Minibinder variants against a DUF1499 domain-containing protein

The target is a DUF1499 domain-containing protein from Cyanophyceae.

Target sequence: MASKPLFSFSGKRPDNLGVKAGKLAACPNTPNCVSSQAPAGDTEHQISPLTYQSSPSDAMAKLKSVIAGIERTQIITETSDYLYVEFTTALMGFVDDVEFYFDPSTPGQIQVRSASRLGQSDLGVNRKRIEEIRAKLAAS

Starting minibinder: SKELYLSIKENMLQFFKLFEKYVKKKDKEMEEEEDEEEKEEFQSFKNPMIEFGKLFEKFVEKTDAEIANQ

Folding the sequences together gives this model.
Amino acid sequence: MASKPLFSFSGKRPDNLGVKAGKLAACPNTPNCVSSQAPAGDTEHQISPLTYQSSPSDAMAKLKSVIAGIERTQIITETSDYLYVEFTTALMGFVDDVEFYFDPSTPGQIQVRSASRLGQSDLGVNRKRIEEIRAKLAAS
Amino acid sequence: SKELYLSIKENMLQFFKLFEKYVKKKDKEMEEEEDEEEKEEFQSFKNPMIEFGKLFEKFVEKTDAEIANQ
Repeated sequence: MASKPLFSFSGKRPDNLGVKAGKLAACPNTPNCVSSQAPAGDTEHQISPLTYQSSPSDAMAKLKSVIAGIERTQIITETSDYLYVEFTTALMGFVDDVEFYFDPSTPGQIQVRSASRLGQSDLGVNRKRIEEIRAKLAAS
Repeated sequence: SKELYLSIKENMLQFFKLFEKYVKKKDKEMEEEEDEEEKEEFQSFKNPMIEFGKLFEKFVEKTDAEIANQ
């Protein structure tokens, strides 16, 4: 039931995606980004990592299943320990870039970054998205 | 009223259609622009309109859902 947005305000896919030296990119100074790797004192950007009790491969499969049930998502990049998903809004076609990293230095945790491409605000959407995924992972 | 809402929505959709075309053209031009003041001027226009687009989408989503439940 995915439908194409009426407008395509997608912006340009950023060039800082991926894992570099074991880290996802830092959030910019705008409030439209959350990261589990943000410093604890950075309450605007900080969010808890996702957690799992299974093997990383089973957790990845479960994460992909949860994402497949969410509207207007597209997996762009997948490796054994990294997943990059675009989330697109229904009317304007704004895109949020959402990354998941199974960092070997933090077993049982999935490091996350969810950031809007355009603008300054996100009306809390990036944080809400990660918390909804957390809840769906716990329920499944 | 529903009639007022639908009229506002229609006009704003037309504005965003024109704004979309303009931004796509200007974004491409600004990639090659060397004048930093001109880039800043464009961004100072674009940014508030993007913020308004975010509010407009939320407003439409909420209001359409309310109308559908009547």

All structures and binding effects here are model predictions, and experiments might show something different.

The first candidate has leucine in place of Glu61, a residue on the binder's second helix with no steady hold on the target. It is predicted to bind more strongly than the starting design and becomes the reference, the best design so far and the base for further swaps. Leu61 just brushes target Ala90, whose methyl group probably suits a nonpolar neighbour better than a charged one.

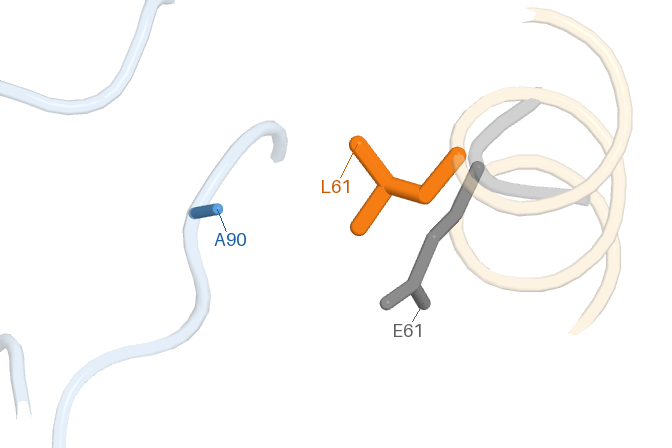
Leucine in place of Glu61 near target Ala90, with the old side chain gray, the new one orange and the target blue. Only one of the repeated predictions is pictured each time, with dashes for its possible hydrogen bonds; only those that persist from model to model count as bonds in the text.

Tyrosine in place of Glu20, on the first helix, replaces a side chain that lies against target Phe7 and Phe9 and hydrogen-bonds to the backbone of Ser8. The predicted effect is detrimental, and the reference stays. Tyr20 touches these same residues without the hydrogen bond, and binder Phe16 loses target Phe9. Aromatic packing apparently cannot replace what the carboxylate provides.

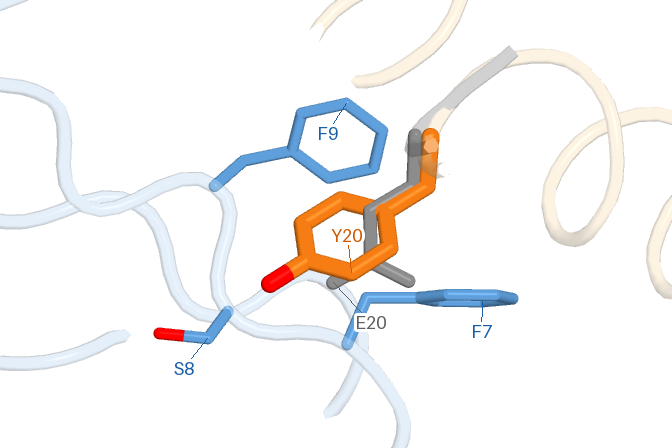
Tyrosine in place of Glu20, with target Phe7, Ser8 and Phe9.

The next candidate combines arginine in place of Lys17, serine in place of Lys46 and arginine in place of Glu51. The lysines graze target Phe7 and Leu118 respectively, while Glu51 rests on target Gly119 and Gln120 and hydrogen-bonds to Gln120 and Ser121. Make these swaps and predicted binding declines sharply, so none is kept. The binder cannot be placed reliably, and no single swap can be blamed.

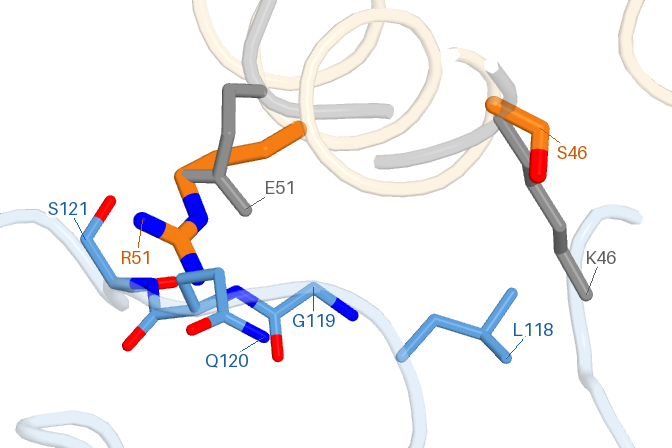
Arginine in place of Glu51 and serine in place of Lys46, laid onto the earlier pose beside target Leu118 to Ser121.

Asparagine in place of Lys24 shortens a first-helix side chain that leans on target Ser8. In the model, this candidate seems to bind about as strongly as the reference, which keeps its lysine. Asn24 has no steady target contact, suggesting that neither the contact with Ser8 nor the positive charge adds much.

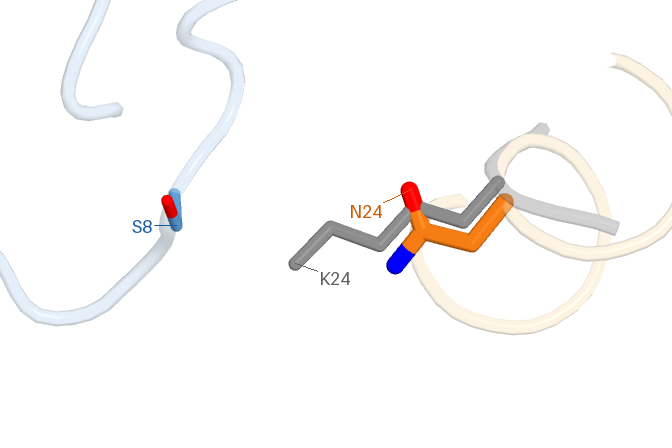
Asparagine in place of Lys24, with target Ser8.

Leucine in place of Glu51 removes the second-helix carboxylate that bonds to the backbone of target Gln120 and Ser121 and to the serine's side chain. The computed effect is neutral, and the swap is set aside. Leu51 only skims target Ser121 and Leu123, and binder Phe16 loses target Phe9. The glutamate's hydrogen bonds may gain little over those it would make with water.

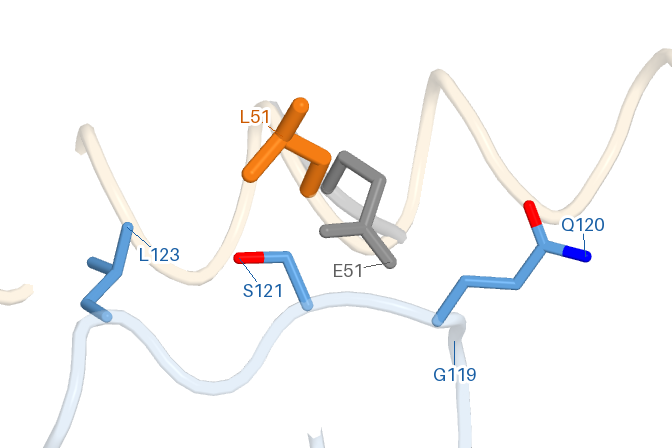
Leucine in place of Glu51, with target Gly119, Gln120, Ser121 and Leu123.

Asparagine in place of Phe16 exchanges a first-helix ring that sits against target Phe7, Phe9 and Met92 for an amide. Introduce it and the result is a large drop in predicted binding, so Phe16 stays. Asn16 still reaches target Phe7 and Met92 but not Phe9. Binder Glu20 shifts its packing from target Phe7 to Ser8, and binder Glu31 gains a salt bridge to target Lys12. A small polar group is probably a poor cover for this hydrophobic patch.

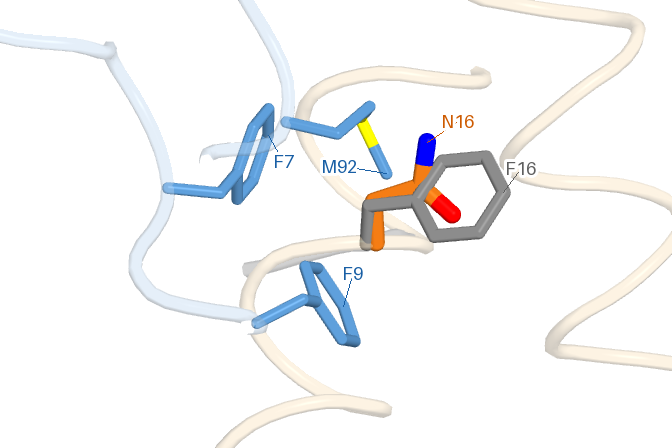
Asparagine in place of Phe16, with target Phe7, Phe9 and Met92.

Isoleucine in place of Gly53 adds a side chain where the second helix lightly meets target Met92 and Phe94. The candidate is predicted to bind less strongly than the reference and is dropped. Ile53 packs against both residues and target Phe9, and binder Lys17 gains contacts with target Leu6 and Phe7. However, binder Phe16 loses target Phe9, and binder Phe56 moves from target Leu91 to Met92. The added bulk may disturb the surrounding fit.

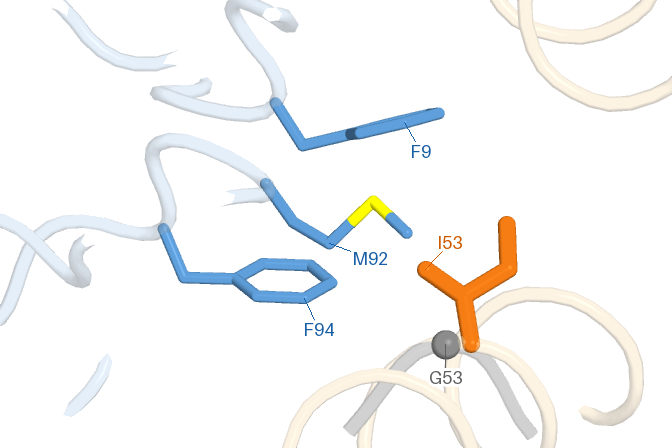
Isoleucine in place of Gly53, with target Phe9, Met92 and Phe94.

Leucine in place of Asn47 alters a second-helix residue in faint contact with target Gln120. The predicted effect is favorable, and this becomes the reference. Leu47 lies against target Gly119 and Gln120, while binder Leu61 settles onto target Ala90. Closer packing at both places may explain the gain.

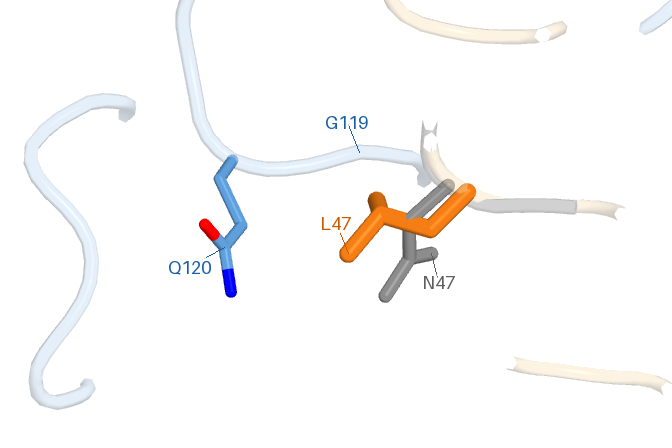
Leucine in place of Asn47, with target Gly119 and Gln120.

Another candidate has isoleucine in place of Phe19, tyrosine in place of Phe42 and aspartate in place of Glu51. Phe19 rests on target Phe9, Phe42 has no steady target contact, and Glu51 bonds to the target's Gln120 and Ser121. Introduce the set and modelled binding improves, so all three swaps enter the reference. Ile19 keeps the contact with Phe9, Tyr42 stays off the target, and Asp51 keeps the hydrogen bonds with a shorter side chain. Binder Ile50 gains target Gly119, and binder Phe56 gains target Met92. The helix may sit more snugly, but the credit cannot be divided among the swaps.

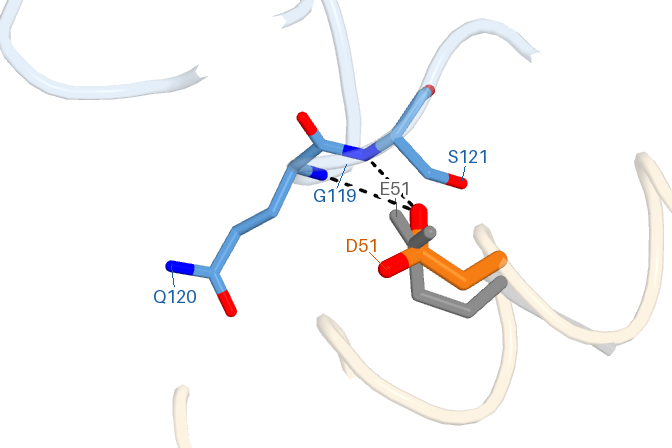
Aspartate in place of Glu51, with target Gly119, Gln120 and Ser121.

Glutamate in place of Gly53 puts a charge at the position just touching target Met92 and Phe94. This candidate is expected to bind far less strongly than the reference, and glycine remains. No dependable pose emerges. Given the isoleucine result, space is probably tight, and burying a carboxylate among nonpolar groups would add a further cost.

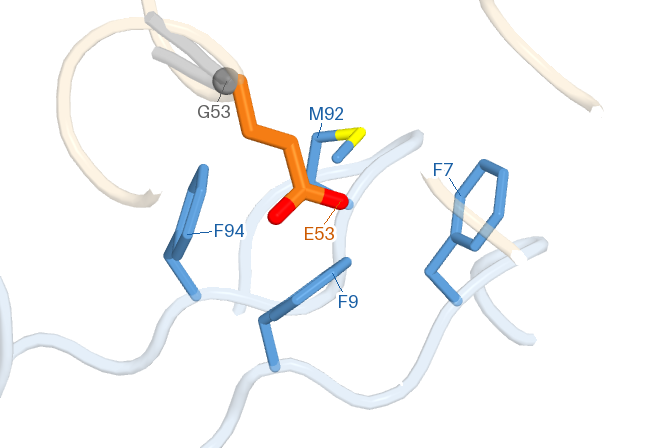
Glutamate in place of Gly53, laid onto the earlier pose with target Phe7, Phe9, Met92 and Phe94.

Arginine in place of Glu20 reverses the charge on the residue that spans target Phe7, Ser8 and Phe9. The modelled effect is strongly detrimental, and the swap is discarded. Arg20 keeps both the packing and the hydrogen bond to the Ser8 backbone. Elsewhere, target Leu91 trades binder Phe56 for Leu13, binder Ile19 loses target Phe9, and binder Glu31 loses its salt bridge to target Lys12. With the local contacts preserved, glutamate's charge or size may be what matters.

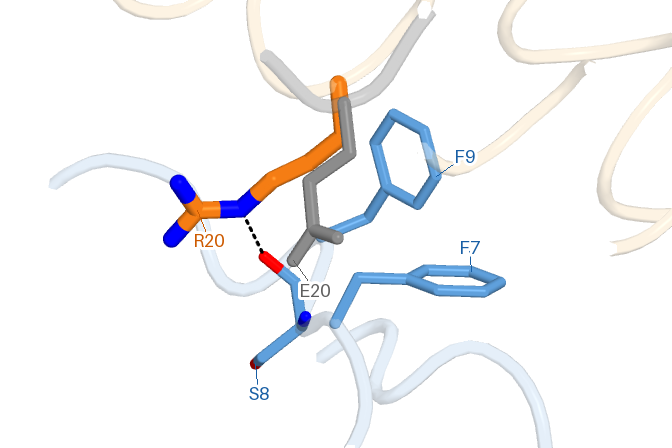
Arginine in place of Glu20, with target Phe7, Ser8 and Phe9.

Next come phenylalanine in place of Leu13, phenylalanine in place of Ile19 and lysine in place of Ala65. Leu13 nestles against target Leu6 and Phe7, Ile19 meets target Phe9, and Ala65 has no steady target contact. Combine them and predicted binding falls steeply, leaving the reference unchanged. There is no reliable pose to inspect. Since earlier designs accommodate Phe19, crowding at binder position 13 is plausible but unproven.

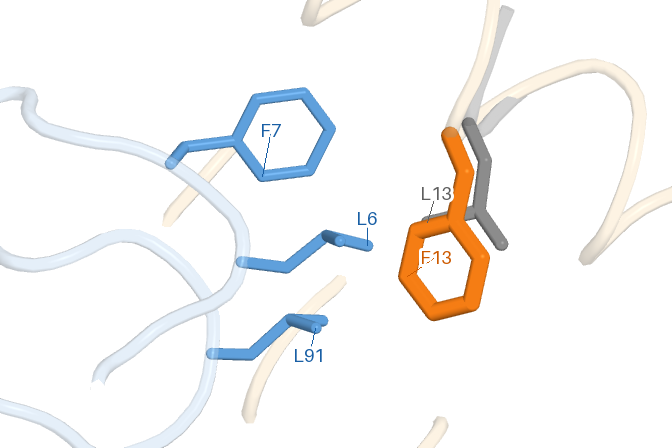
Phenylalanine in place of Leu13, laid onto the earlier pose with target Leu6, Phe7 and Leu91.

Phenylalanine in place of Leu13 appears again, now with valine in place of Gly53 and phenylalanine in place of Glu57. Leu13 and Gly53 face the target's hydrophobic residues, while Glu57 hydrogen-bonds to target Thr89 and the backbone of Ala90, Leu91 and Met92. In the prediction, this candidate binds much more weakly than the reference and is not kept. Its placement is uncertain. A phenyl ring cannot make the glutamate's hydrogen bonds, though bulk at either other position could also be responsible.

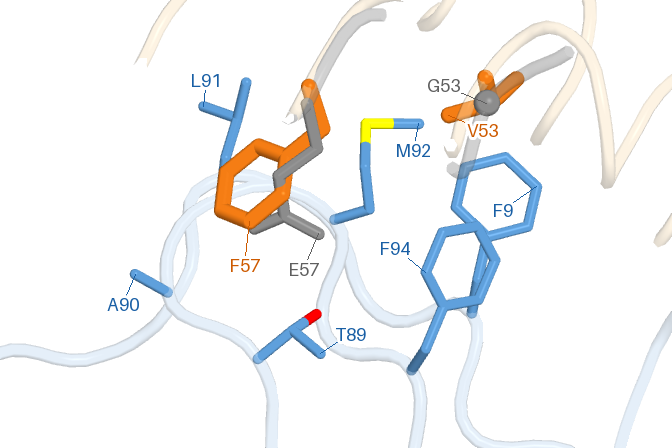
Phenylalanine in place of Glu57 and valine in place of Gly53, laid onto the earlier pose with target Phe9, Thr89 to Met92 and Phe94.

Asparagine in place of Leu47 restores the starting residue where leucine covers target Gly119 and Gln120. The predicted effect is neutral, and the reference retains leucine. Asn47 rests on target Gln120, while binder Asp51 picks up Gly119. That compensation may be why leucine's earlier advantage does not show in this background.

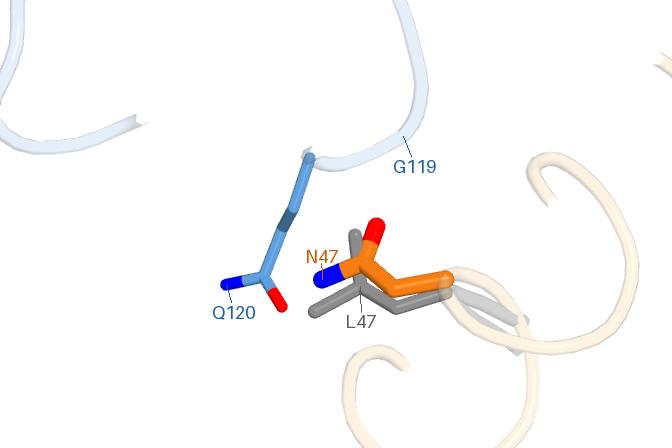
Asparagine in place of Leu47, with target Gly119 and Gln120.

Glutamate in place of Lys24 reverses the charge of a residue that now only grazes target Ser8. Make this swap and computed binding declines greatly, so lysine stays. The binder adopts a different pose, with Glu24 just reaching target Arg72. Because asparagine is tolerated here, the likelier cause is the added negative charge, one helical turn from binder Glu20, though the contacts do not settle it.

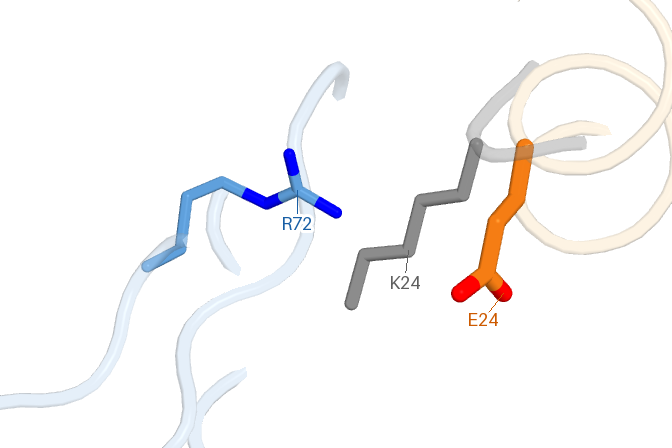
Glutamate in place of Lys24 near target Arg72, with the old binder laid onto the new pose.

Serine in place of Glu20 shortens the side chain that lies across target Phe7 and Phe9 and bonds to Ser8. The candidate is predicted to bind far more weakly than the reference and is dropped. Ser20 keeps only Phe9. Binder Leu13 and Phe16 gain target Leu91 and Phe9 respectively, while binder Phe56 loses target Met92. Serine presumably lacks the reach and charge to stand in for glutamate.

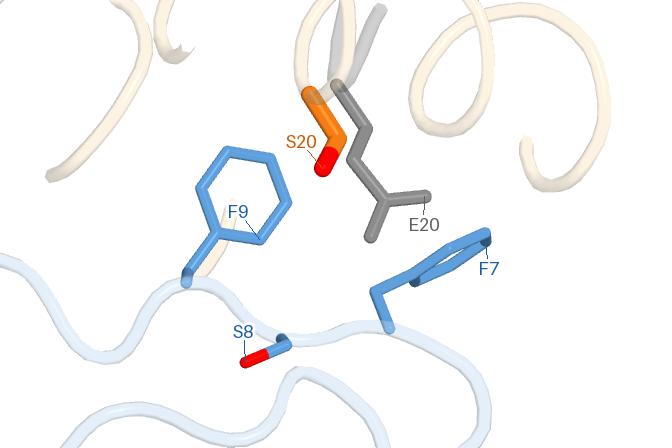
Serine in place of Glu20, with target Phe7, Ser8 and Phe9.

Arginine in place of Asn11 changes a first-helix residue with no lasting target contact. The effect on modelled binding is neutral, and the swap is not carried forward. Arg11 also stays clear of the target, as expected for a position outside the interface.

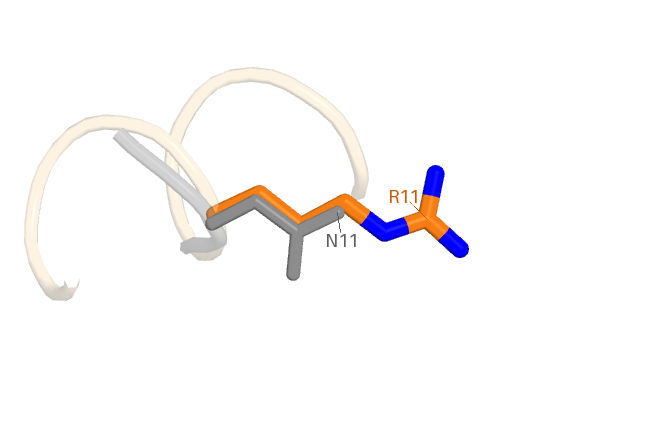
Arginine in place of Asn11, with no target residue close enough to draw.

Valine in place of Glu20 offers a nonpolar side chain where glutamate meets target Phe7, Phe9 and the Ser8 backbone. Introduce it and what follows is a large decline in predicted binding, so Glu20 remains. Val20 touches both rings but cannot make the hydrogen bond. Target Phe9 trades binder Ile19 for Val23, binder Leu13 gains target Leu91, and binder Phe56 loses target Met92. Packing alone again appears insufficient here.

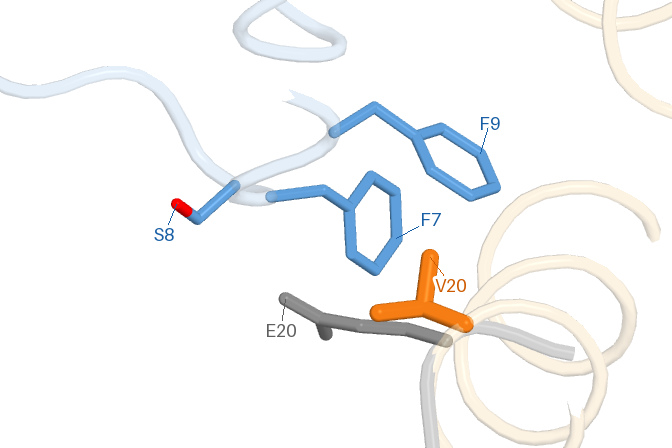
Valine in place of Glu20, with target Phe7, Ser8 and Phe9.

The best design overall is the ninth candidate, which differs from the start by Ile19, Tyr42, Leu47, Asp51 and Leu61. It is predicted to bind far better than the starting design, and its interface is modelled with confidence.

Final sequence: SKELYLSIKENMLQFFKLIEKYVKKKDKEMEEEEDEEEKEEYQSFKLPMIDFGKLFEKFVLKTDAEIANQ

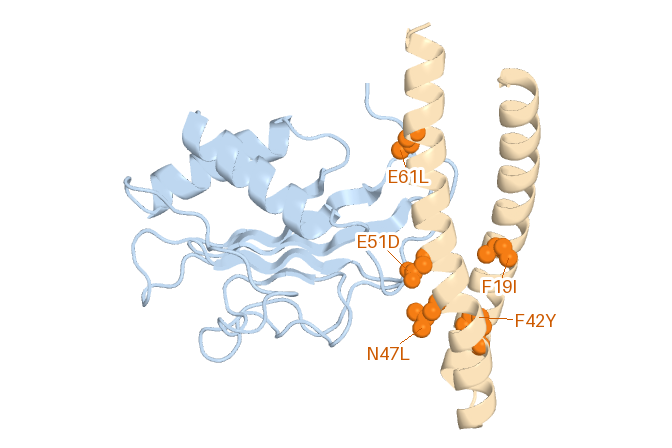
The whole final complex, with the target pale blue, the binder pale orange and the side chains that differ from the start as orange spheres.

The predictions favor a binder that covers the target's hydrophobic loop residues and offers hydrogen bonds to the backbone beside them. On the first helix, Leu13, Phe16 and Ile19 cover target Leu6, Phe7, Phe9 and Met92. Position 16 does much better with a large nonpolar ring than a small amide, and position 20 prefers glutamate to tyrosine, arginine, serine or valine.

On the second helix, Glu57 bonds to the target from Thr89 to Met92, and Asp51 and Lys54 bond to the loop around target Ser121. Binder Ile50, Leu55, Phe56 and Val60 supply nonpolar packing. These roles rest mainly on the modelled structure, and position 51 tolerates leucine in place of glutamate. Leucine is favored at binder position 61, while its benefit at 47 depends on the background.

The predictions favor keeping glycine at binder position 53 and avoiding glutamate at 24. Phenylalanine at 13 or 57 and arginine at 51 also call for caution, although they appear only alongside other swaps.